Substitutions in a minibinder against an Actinomycetota alpha/beta fold hydrolase

A tryptophan flanked by glutamates marks one end of the site on the target, an alpha/beta fold hydrolase from Actinomycetota. Elsewhere the site offers a second tryptophan, a loop bearing methionine and proline, and several arginines.

Target sequence: MGGGGGAPLSTARGHRDRRPARGGRARRGGPARGRGHAAGRGRGSVRYVTATDGTLIAYDRFGRRDGPPLLLVQGLGTDSRGWALQRIALGRRYRCLAVDNRGVGGSTNAPHPFDLEQMARDVVSVLDAEEVAAAHVLGASMGGAIGQILAVRHGERVRGLVLACTACRHHEWRRELLAEWAAAVRTRGMSAMSGDGMRWLVGPRFHRRFGPWINLLGRLVLQGEPEHFAAQVDAILALSDDVRFELAGVDAPTLVITGSQDMLTPFGDAEELAEMIPGARLRELRGAAHGLMVEQPNAFNRSVLEFLADVDARAAIR

Starting binder: MRDYDDEDLRDFRDHRDEYRYLIRKYGDREDFRKYFREDFGDYFRHFFDKYPDEFRDDDDFRDLLD

The two are predicted to dock like this:
């Protein structure tokens, strides 16, 4: 007994793997120092998991520790801080796990190219590290495509599924637009997206209310290095149609939610997605566009909470 | 949207340049024309019919709606 607890790992051999020291010594997210939260109302704490390819994937934990788990997966060029207007409302009910997709936030040293299937496996690695058998999933845009892959490939890990501002396929006009964005970012840097990108992301009501601040908000939301942004675009464009054809087999109760002014993934994309998934519900936020969770946070949060509460209530009746 | 109000008119005015950009760039594509008509057709027709003088120079939009 005494010999077993000692220090088998302290032998020189047990520590020859200097991955932590080699990998720039990710100090396990010095978040141990930032963990000033008391029970129930924590600020998030950043954690890391090693993905299936060895990449470190960062995620933020917040909300109600004894609540049902809820995964939050962001879109292109956006890290977990993009859920800022969701944290309080969702965190009051749910144990939230907000992933920094490879290429953004704390997940910046991912080798590329990579695909959305790997990004879905990254999310599964977060569930495994948190010892979560199944969670609700909220995915926005690219994160909605990742959510679809989770529901199709890893359906046993998905309780309720919320697919926001997303689509199940890539129309040729949108493929061309996204390719142009990747090219622009490669030549002009991330600032290429702060003006033109916001034209596509937020609608006219948000522009009227926050016009002077729009470019600042874009710079805060769209993060990362040009090469990682372009790699995420390439991953989106490489998604094959087989996920779409398998959506008919999704068992998870699903909400599809989109803005009526979304020019990037128009309402027809949301309709198609809702038609492909058995029993999916469809919700439209009038006057919001692609950034609906920021443009109309109260309506968005209410729609998500009402849907997830219904899913939770039905599971309890079993 | 089938029942449009004054805020919808403001939205239409303020977003018109974005719609023009899309139509100029993609308006010859069949897949784009279909989704434009299905997603925004009633919206455009409503305001073009109600305010024809204001939107007189938007013939490309009108052509897509037919």
């Amino acid at each position: 007994m005494g010999g077993g607890g000692g220090a088998p790992l302290s032998t020189a051999r047990g520590h020859r793997d200097r991955r932590p020291a080699r990998g720039g010594r990710a100090r396990r997210g010095g978040p141990a120092r930032g963990r000033g939260h008391a029970a129930g109302r924590g600020r998030g704490s950043v954690r890391y998991v090693t993905a299936t390819d060895g990449t470190l994937i960062a995620y933020d934990r917040f909300g109600r520790r004894d609540g049902p788990p809820l995964l939050l997966v962001q879109g292109l060029g956006t890290d977990s801080r993009g859920w800022a207007l969701q944290r309080i409302a969702l965190g009051r009910r749910y144990r939230c796990l907000a992933v920094d997709n490879r290429g953004v936030g704390g997940s910046t040293n991912a080798p590329h190219p990579f695909d959305l299937e790997q990004m879905a496996r990254d999310v599964v690695s977060v569930l495994d590290a948190e010892e979560v058998a199944a969670a609700h999933v909220l995915g926005a845009s690219m994160g909605g495509a990742i959510g679809q892959i989770l529901a199709v490939r890893h359906g046993e890990r998905v309780r309720g599924l919320v697919l926001a501002c997303t689509a199940c396929r890539h129309h040729e006009w949108r493929r061309e637009l996204l390719a142009e964005w990747a090219a622009a970012v490669r030549t002009r840097g991330m600032s290429a997206m702060s003006g033109d990108g916001m034209r596509w992301l937020v609608g006219p009501r948000f522009h009227r209310r926050f016009g002077p601040w729009i470019n600042l908000l874009g710079r805060l939301v769209l993060q990362g290095e040009p090469e990682h942004f372009a790699a995420q675009v390439d991953a989106i464009l490489a998604l094959s149609d087989d996920v779409r054809f398998e959506l008919a087999g999704v068992d998870a109760p699903t909400l599809v939610i989109t803005g009526s002014q979304d020019m990037l993934t128009p309402f027809g994309d949301a309709e198609e997605l809702a038609e492909m998934i058995p029993g999916a519900r469809l919700r439209e936020l009038r006057g919001a566009a692609h950034g609906l969770m920021v443009e109309q946070p109260n309506a968005f949060n209410r729609s998500v909470l009402e849907f997830l509460a219904d899913v939770d209530a039905r599971a309890a009746i079993r | 949207m089938r029942d449009y109000d004054d805020e919808d008119l403001r939205d239409f005015r303020d977003h018109r340049d974005e719609y023009r950009y899309l139509i100029r760039k993609y308006g010859d594509r069949e897949d784009f024309r279909k989704y434009f008509r299905e997603d925004f057709g009633d919206y455009f027709r409503h305001f073009f019919d109600k305010y024809p003088d204001e939107f007189r120079d938007d013939d490309d939009f009108r052509d897509l709606l037919d």

Every structure and every effect on binding here is predicted by computation, not measured.

The binder runs from residue 1 to 66, and all higher numbers belong to the target. Its first helix sets acidic side chains against the target's Arg205, Arg208 and Arg286, then passes Met263 and Trp200. Its second helix meets Pro266 and the glutamate-flanked Trp173. Each mutant is built on the running best, initially this starting binder.

1. Binding by the R10V/E18F mutant is predicted to surpass that of the starting binder. Val10 still rests against the target's Arg208, without the like charge that Arg10 brought. Phe18 gives up a salt bridge to Arg199 but adds Trp200 to its packing against Arg199 and Met263. Either reduced repulsion or extra nonpolar contact could explain the gain, and both substitutions are carried forward.

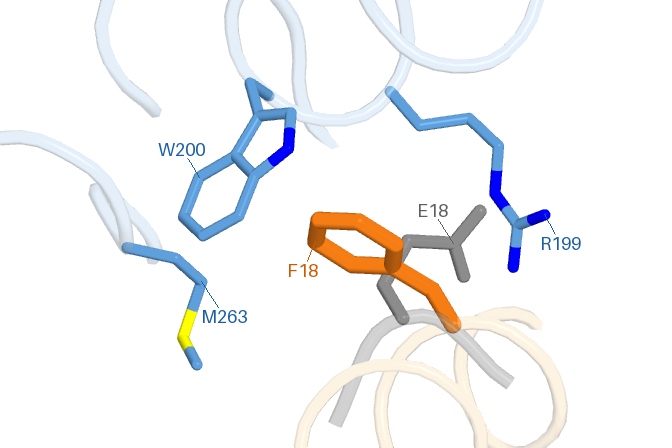
E18F is shown with the old side chain in gray, the new one in orange, and target residues Arg199, Trp200 and Met263 in blue. Only one of the repeated predictions is pictured each time, with dashes for its possible hydrogen bonds; the discussion ignores those that don't recur across predictions.

2. It seems that D14L/F18E, when placed in the running best, is very unfavorable to predicted binding. The pair removes Asp14's salt bridge to the target's Arg208 and the ring that meets Trp200, and the binder can no longer be placed reliably. The starting binder accommodates Glu18, which casts suspicion on Leu14 without isolating it.

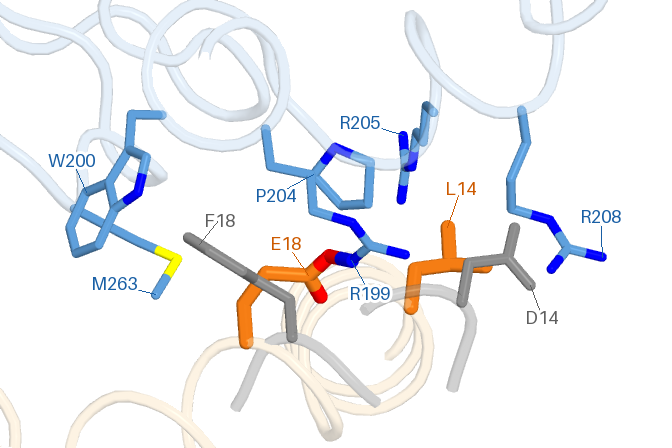
F18E and D14L appear with target residues Arg199, Trp200, Arg208 and Met263.

3. The H15L/F18K mutant is expected to bind the target about as well as the running best. Leu15 keeps the target's Pro204 and exchanges Gly203 for Gln261. Lys18 leaves Trp200 but hydrogen bonds to the backbone of Arg199 and Val202. The new contacts may offset the lost ones, and neither substitution is kept.

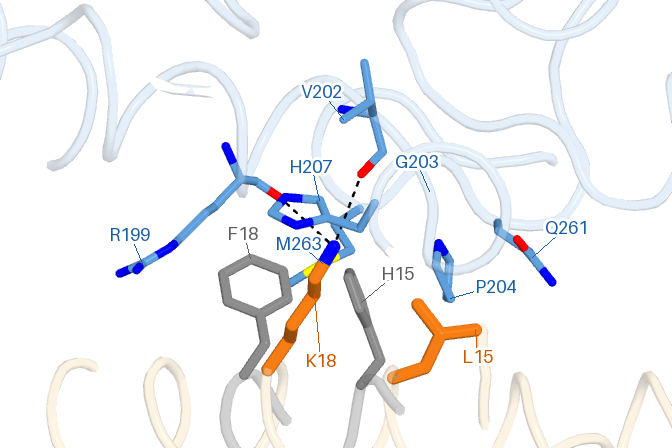
F18K and H15L appear with target residues Arg199, Val202, Pro204 and Gln261.

4. The Y19F/Y35L mutant looks, as modelled, like a worse binder than the running best. Phe19 still touches the target's Met263, and Leu35 still touches Trp173 and Pro266. However, Tyr19's hydrogen bond to Gln261 and Tyr35's to the Met263 backbone both disappear. Lost polar contact is a plausible cause, though the two effects cannot be separated.

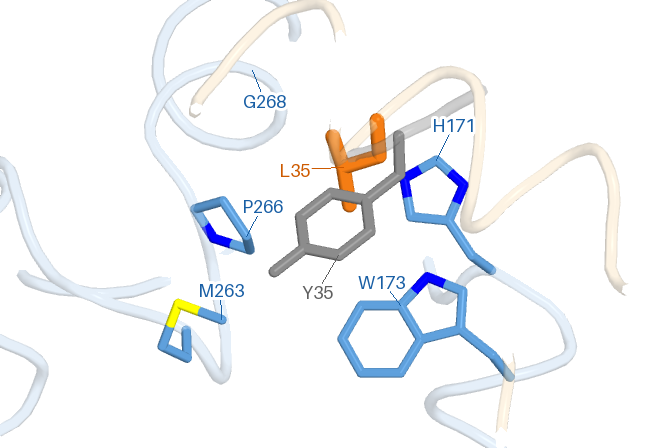
Y35L is shown among target residues Trp173, Met263 and Pro266.

5. Grafting D39Q onto the running best leaves its predicted grip on the target essentially unchanged. Gln39, like the aspartate, lies against the target's Pro266 and hydrogen bonds to the Gly268 backbone, so the negative charge appears dispensable. Asp39 stays.

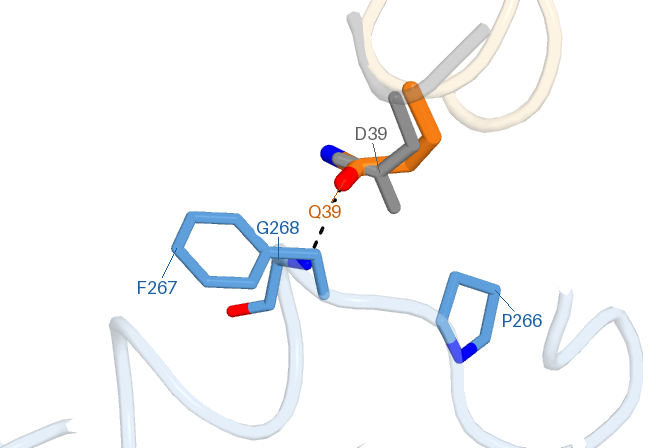
D39Q is shown beside target residues Pro266, Phe267 and Gly268.

6. If we introduce D8K, what we see is steady computed binding. Asp8's salt bridges to the target's Arg205 and Arg286 vanish, and Lys8 finds no lasting partner. New contacts elsewhere, including the binder's Phe40 and Tyr43 against Gln261, may compensate. The substitution is not adopted.

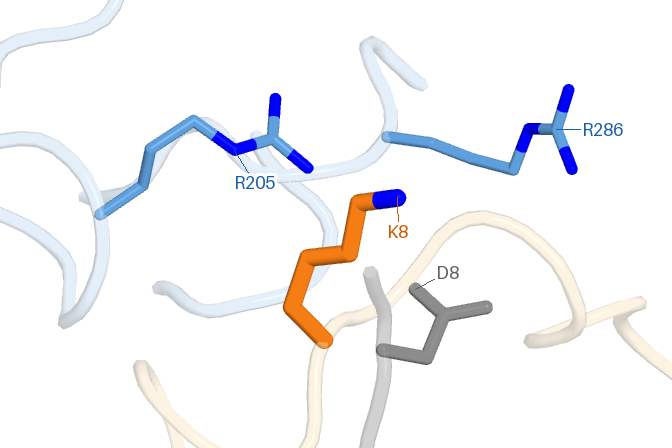
D8K is shown with target residues Arg205 and Arg286.

7. Binding by the Y35Q mutant is predicted to surpass that of the running best. Tyr35 lies against the target's Trp173 and Pro266 and bonds to the Met263 backbone. Gln35 gives up that bond, keeps Pro266, touches His171, and hydrogen bonds to Trp173 and Asp269. An amide can both donate and accept hydrogen bonds, which probably suits this partly polar patch. Y35Q is carried forward.

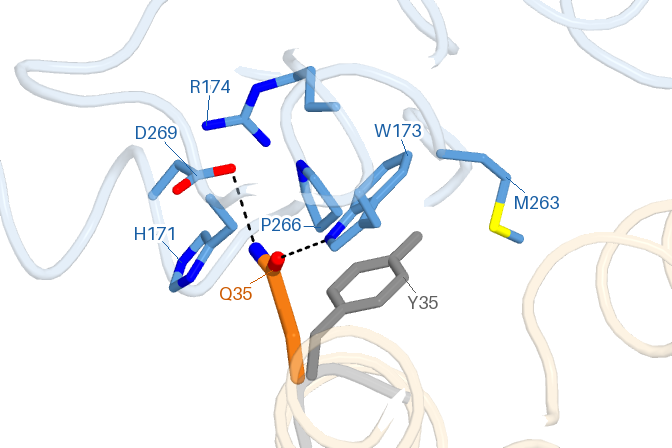
Y35Q is shown among target residues His171, Trp173, Pro266 and Asp269.

8. It seems that F32L, when placed in the running best, is unfavorable to modelled binding. Leu32 contacts the target's Trp173 just as Phe32 does, so the partner alone does not explain the loss. A flat aromatic ring presumably fits the indole better than a smaller, branched side chain.

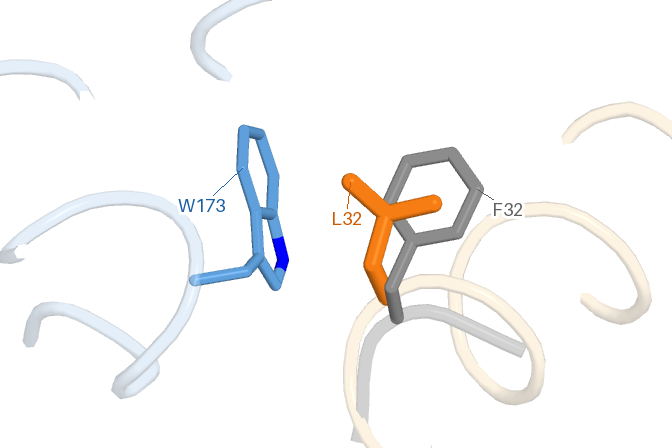
F32L is shown next to the target's Trp173.

9. The F32E mutant is expected to bind the target far worse. Phe32's packing against the target's Trp173 is removed, and no trustworthy arrangement of the complex emerges. Together with the leucine result, this suggests that losing the ring is costly and that putting a charge in its place costs much more.

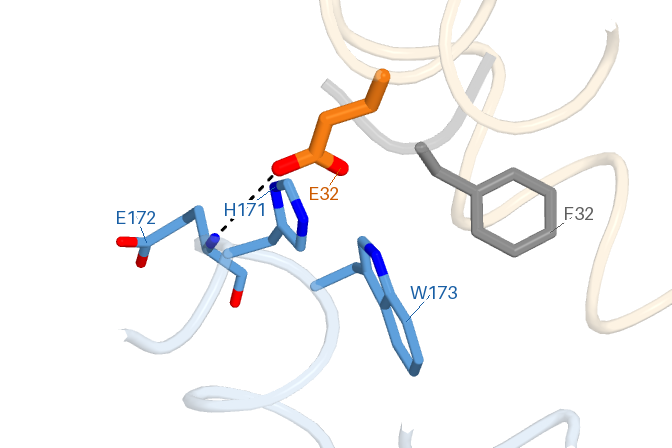
F32E appears with target residues His171, Glu172 and Trp173.

10. The D11H mutant looks like a far worse binder than the running best in the prediction. His11 touches the target's Pro204, Arg205 and Arg208, but Asp11's salt bridge to Arg208 becomes a hydrogen bond. The binder's Asp8 also loses its bridge to Arg286. A compact carboxylate seems better matched to these arginines than a bulkier, mostly neutral ring.

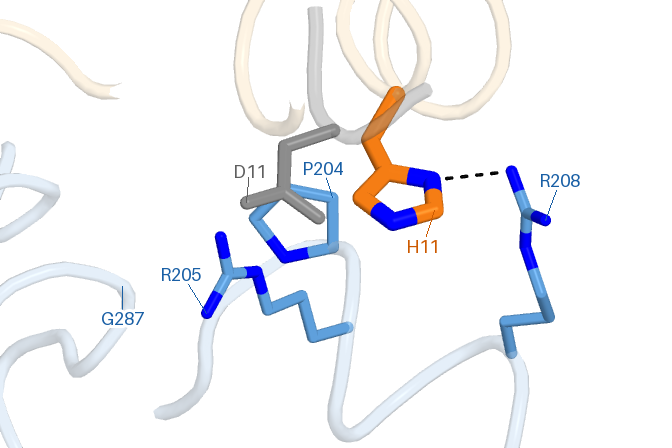
D11H is shown among target residues Pro204, Arg205 and Arg208.

11. Grafting H15W onto the running best improves its predicted grip on the target. Trp15 retains the histidine's contacts with the target's Gly203, Pro204 and His207, and lies against Arg199 instead of hydrogen bonding to it. The binder also gains a salt bridge from Asp17 to Arg199, and its Phe36 reaches Trp173 and Met263. The broad indole probably covers this surface more fully. H15W is carried forward.

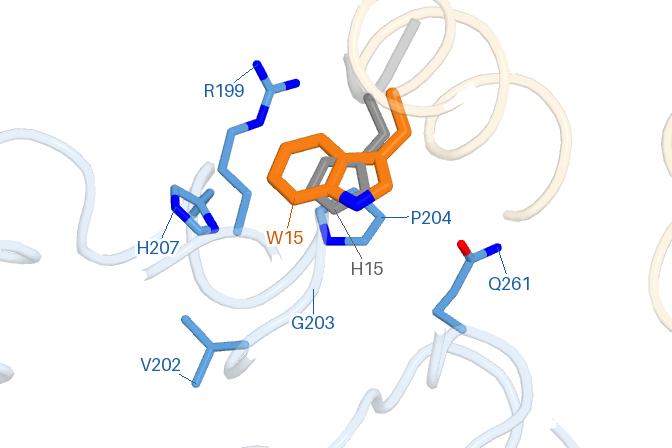
H15W is shown among target residues Arg199, Gly203, Pro204 and His207.

12. If we introduce Y21E/F48L, what we see is much looser computed binding. Neither position holds a steady contact with the target before or after, so direct contacts do not explain this. The binder's Asp11 loses its hold on Pro204 and Arg205, perhaps through a change in how the binder's own helices pack.

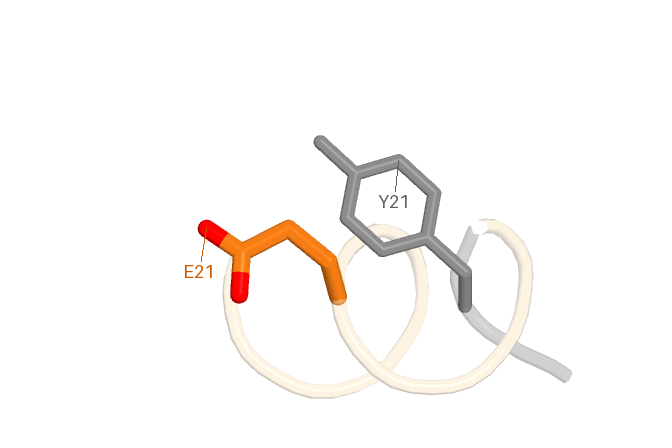
Y21E is shown with no target residue close enough to draw.

13. Predicted binding by the L22I mutant resembles that of the running best. Both isomers sit against the target's Trp200 and Met263, suggesting that this nonpolar patch tolerates either branching pattern. Leu22 stays.

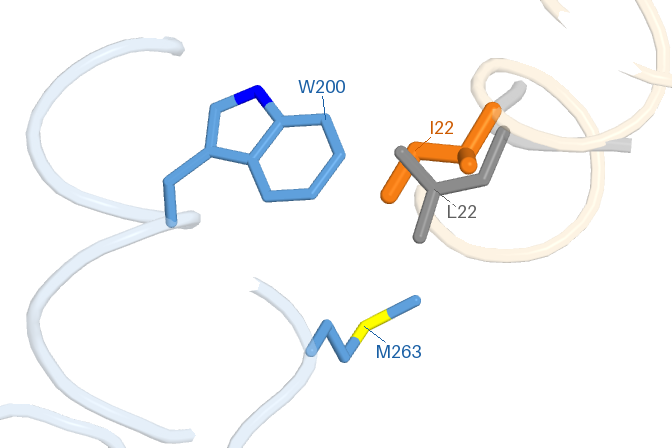
L22I is shown with target residues Trp200 and Met263.

14. It seems that D8K/F18Y, when placed in the running best, is strongly unfavorable to modelled binding. Lys8 again forfeits the bridges to the target's Arg205 and Arg286. Tyr18 leaves Trp200, touches Pro204 and hydrogen bonds to the Arg199 backbone, and the whole binder shifts. Since D8K alone is neutral in an earlier running best, the added hydroxyl or the combination may be responsible.

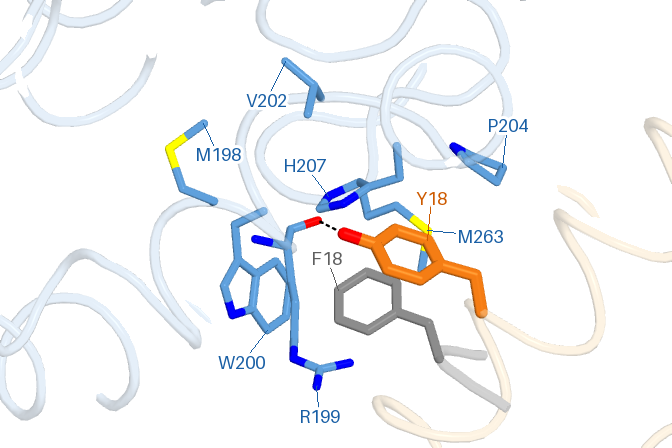
F18Y is shown among target residues Arg199, Trp200, Pro204 and Met263.

15. The D66R mutant is expected to bind the target about equally well. The binder's last residue has no persistent target contact with either charge, which likely explains the indifference. Asp66 stays.

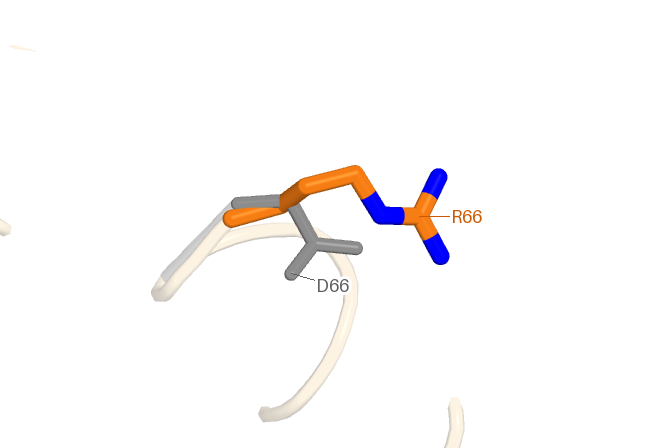
D66R is shown with no target residue near enough to include.

16. The E7M/D31F mutant looks, as modelled, like a far worse binder than the running best. Met7 trades a salt bridge with the target's Arg205 for contact with Gln261. Phe31 touches His171 and Trp173 but cannot make Asp31's hydrogen bonds to the backbone of Glu172 and Trp173. The binder's Asp8 and Asp14 lose their salt bridges too. Either substitution, or both, could be the cause.

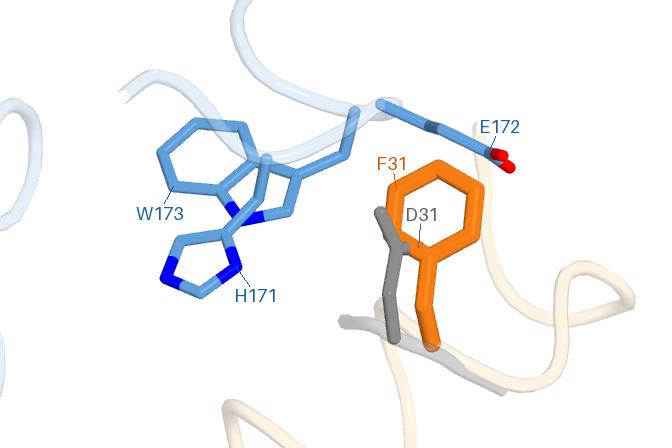
D31F is shown beside target residues His171, Glu172 and Trp173.

17. Grafting F40S onto the running best loosens its predicted grip on the target. Phe40 covers the target's Met263 and Pro266, whereas Ser40 only grazes Met263. The binder's nearby Phe36 also comes away from Trp173 and Pro266. Serine is probably too small and polar for this surface.

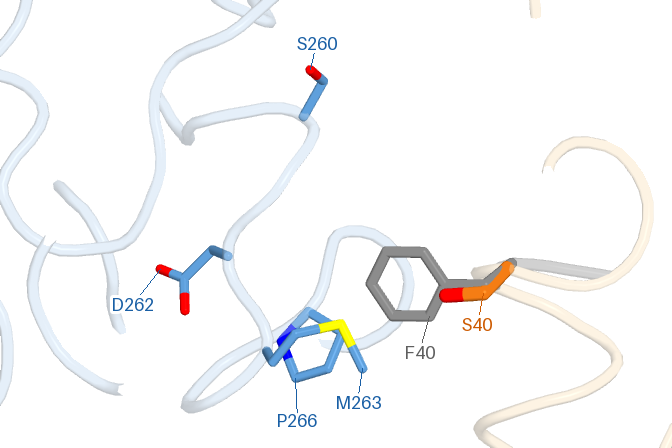
F40S is shown with target residues Ser260, Asp262, Met263 and Pro266.

The best design overall is mutant 11, which carries R10V/H15W/E18F/Y35Q. Its interface is modelled with confidence, and it is predicted to bind far better than the starting binder.

Final sequence: MRDYDDEDLVDFRDWRDFYRYLIRKYGDREDFRKQFREDFGDYFRHFFDKYPDEFRDDDDFRDLLD

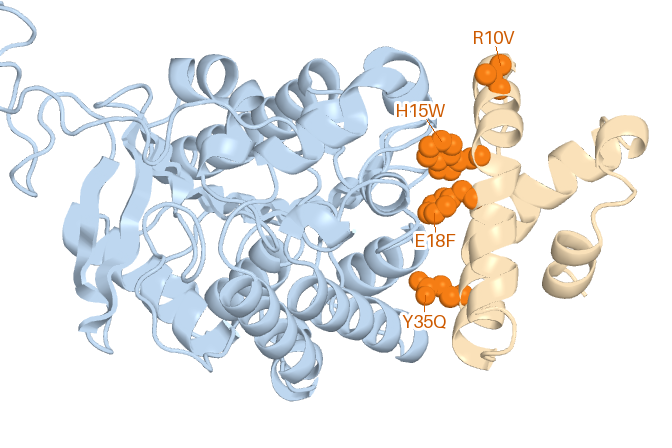
The final complex is shown with the target in pale blue, the binder in pale orange, and the R10V/H15W/E18F/Y35Q side chains as orange spheres.

On the binder's first helix, the predictions favor acids facing the target's Arg205 and Arg208. The evidence is clearest for Asp11, while Glu7 and Asp14 are tested only in double mutants. Further along, they favor tryptophan at 15 over Gly203 and Pro204, and leucine or isoleucine at 22 against Trp200 and Met263. Uncharged Val10 and nonpolar Phe18 are favored as a pair, although Lys18 is tolerated alongside Leu15.

On the second helix, the predictions favor phenylalanine at 32 against the target's Trp173 and at 40 against Met263 and Pro266, with glutamine at 35 bonding to Trp173 and Asp269. Asp31's bonds to the target backbone may also be worth keeping. Binder positions 8, 39 and 66 tolerate the single substitutions tried.

The predictions argue against shrinking or charging Phe32, making position 40 small and polar, or exchanging Asp11 for histidine. They also disfavor the pairs D14L/F18E, Y19F/Y35L, D8K/F18Y and E7M/D31F, and Y21E/F48L warns that a residue without target contacts is not necessarily free to change.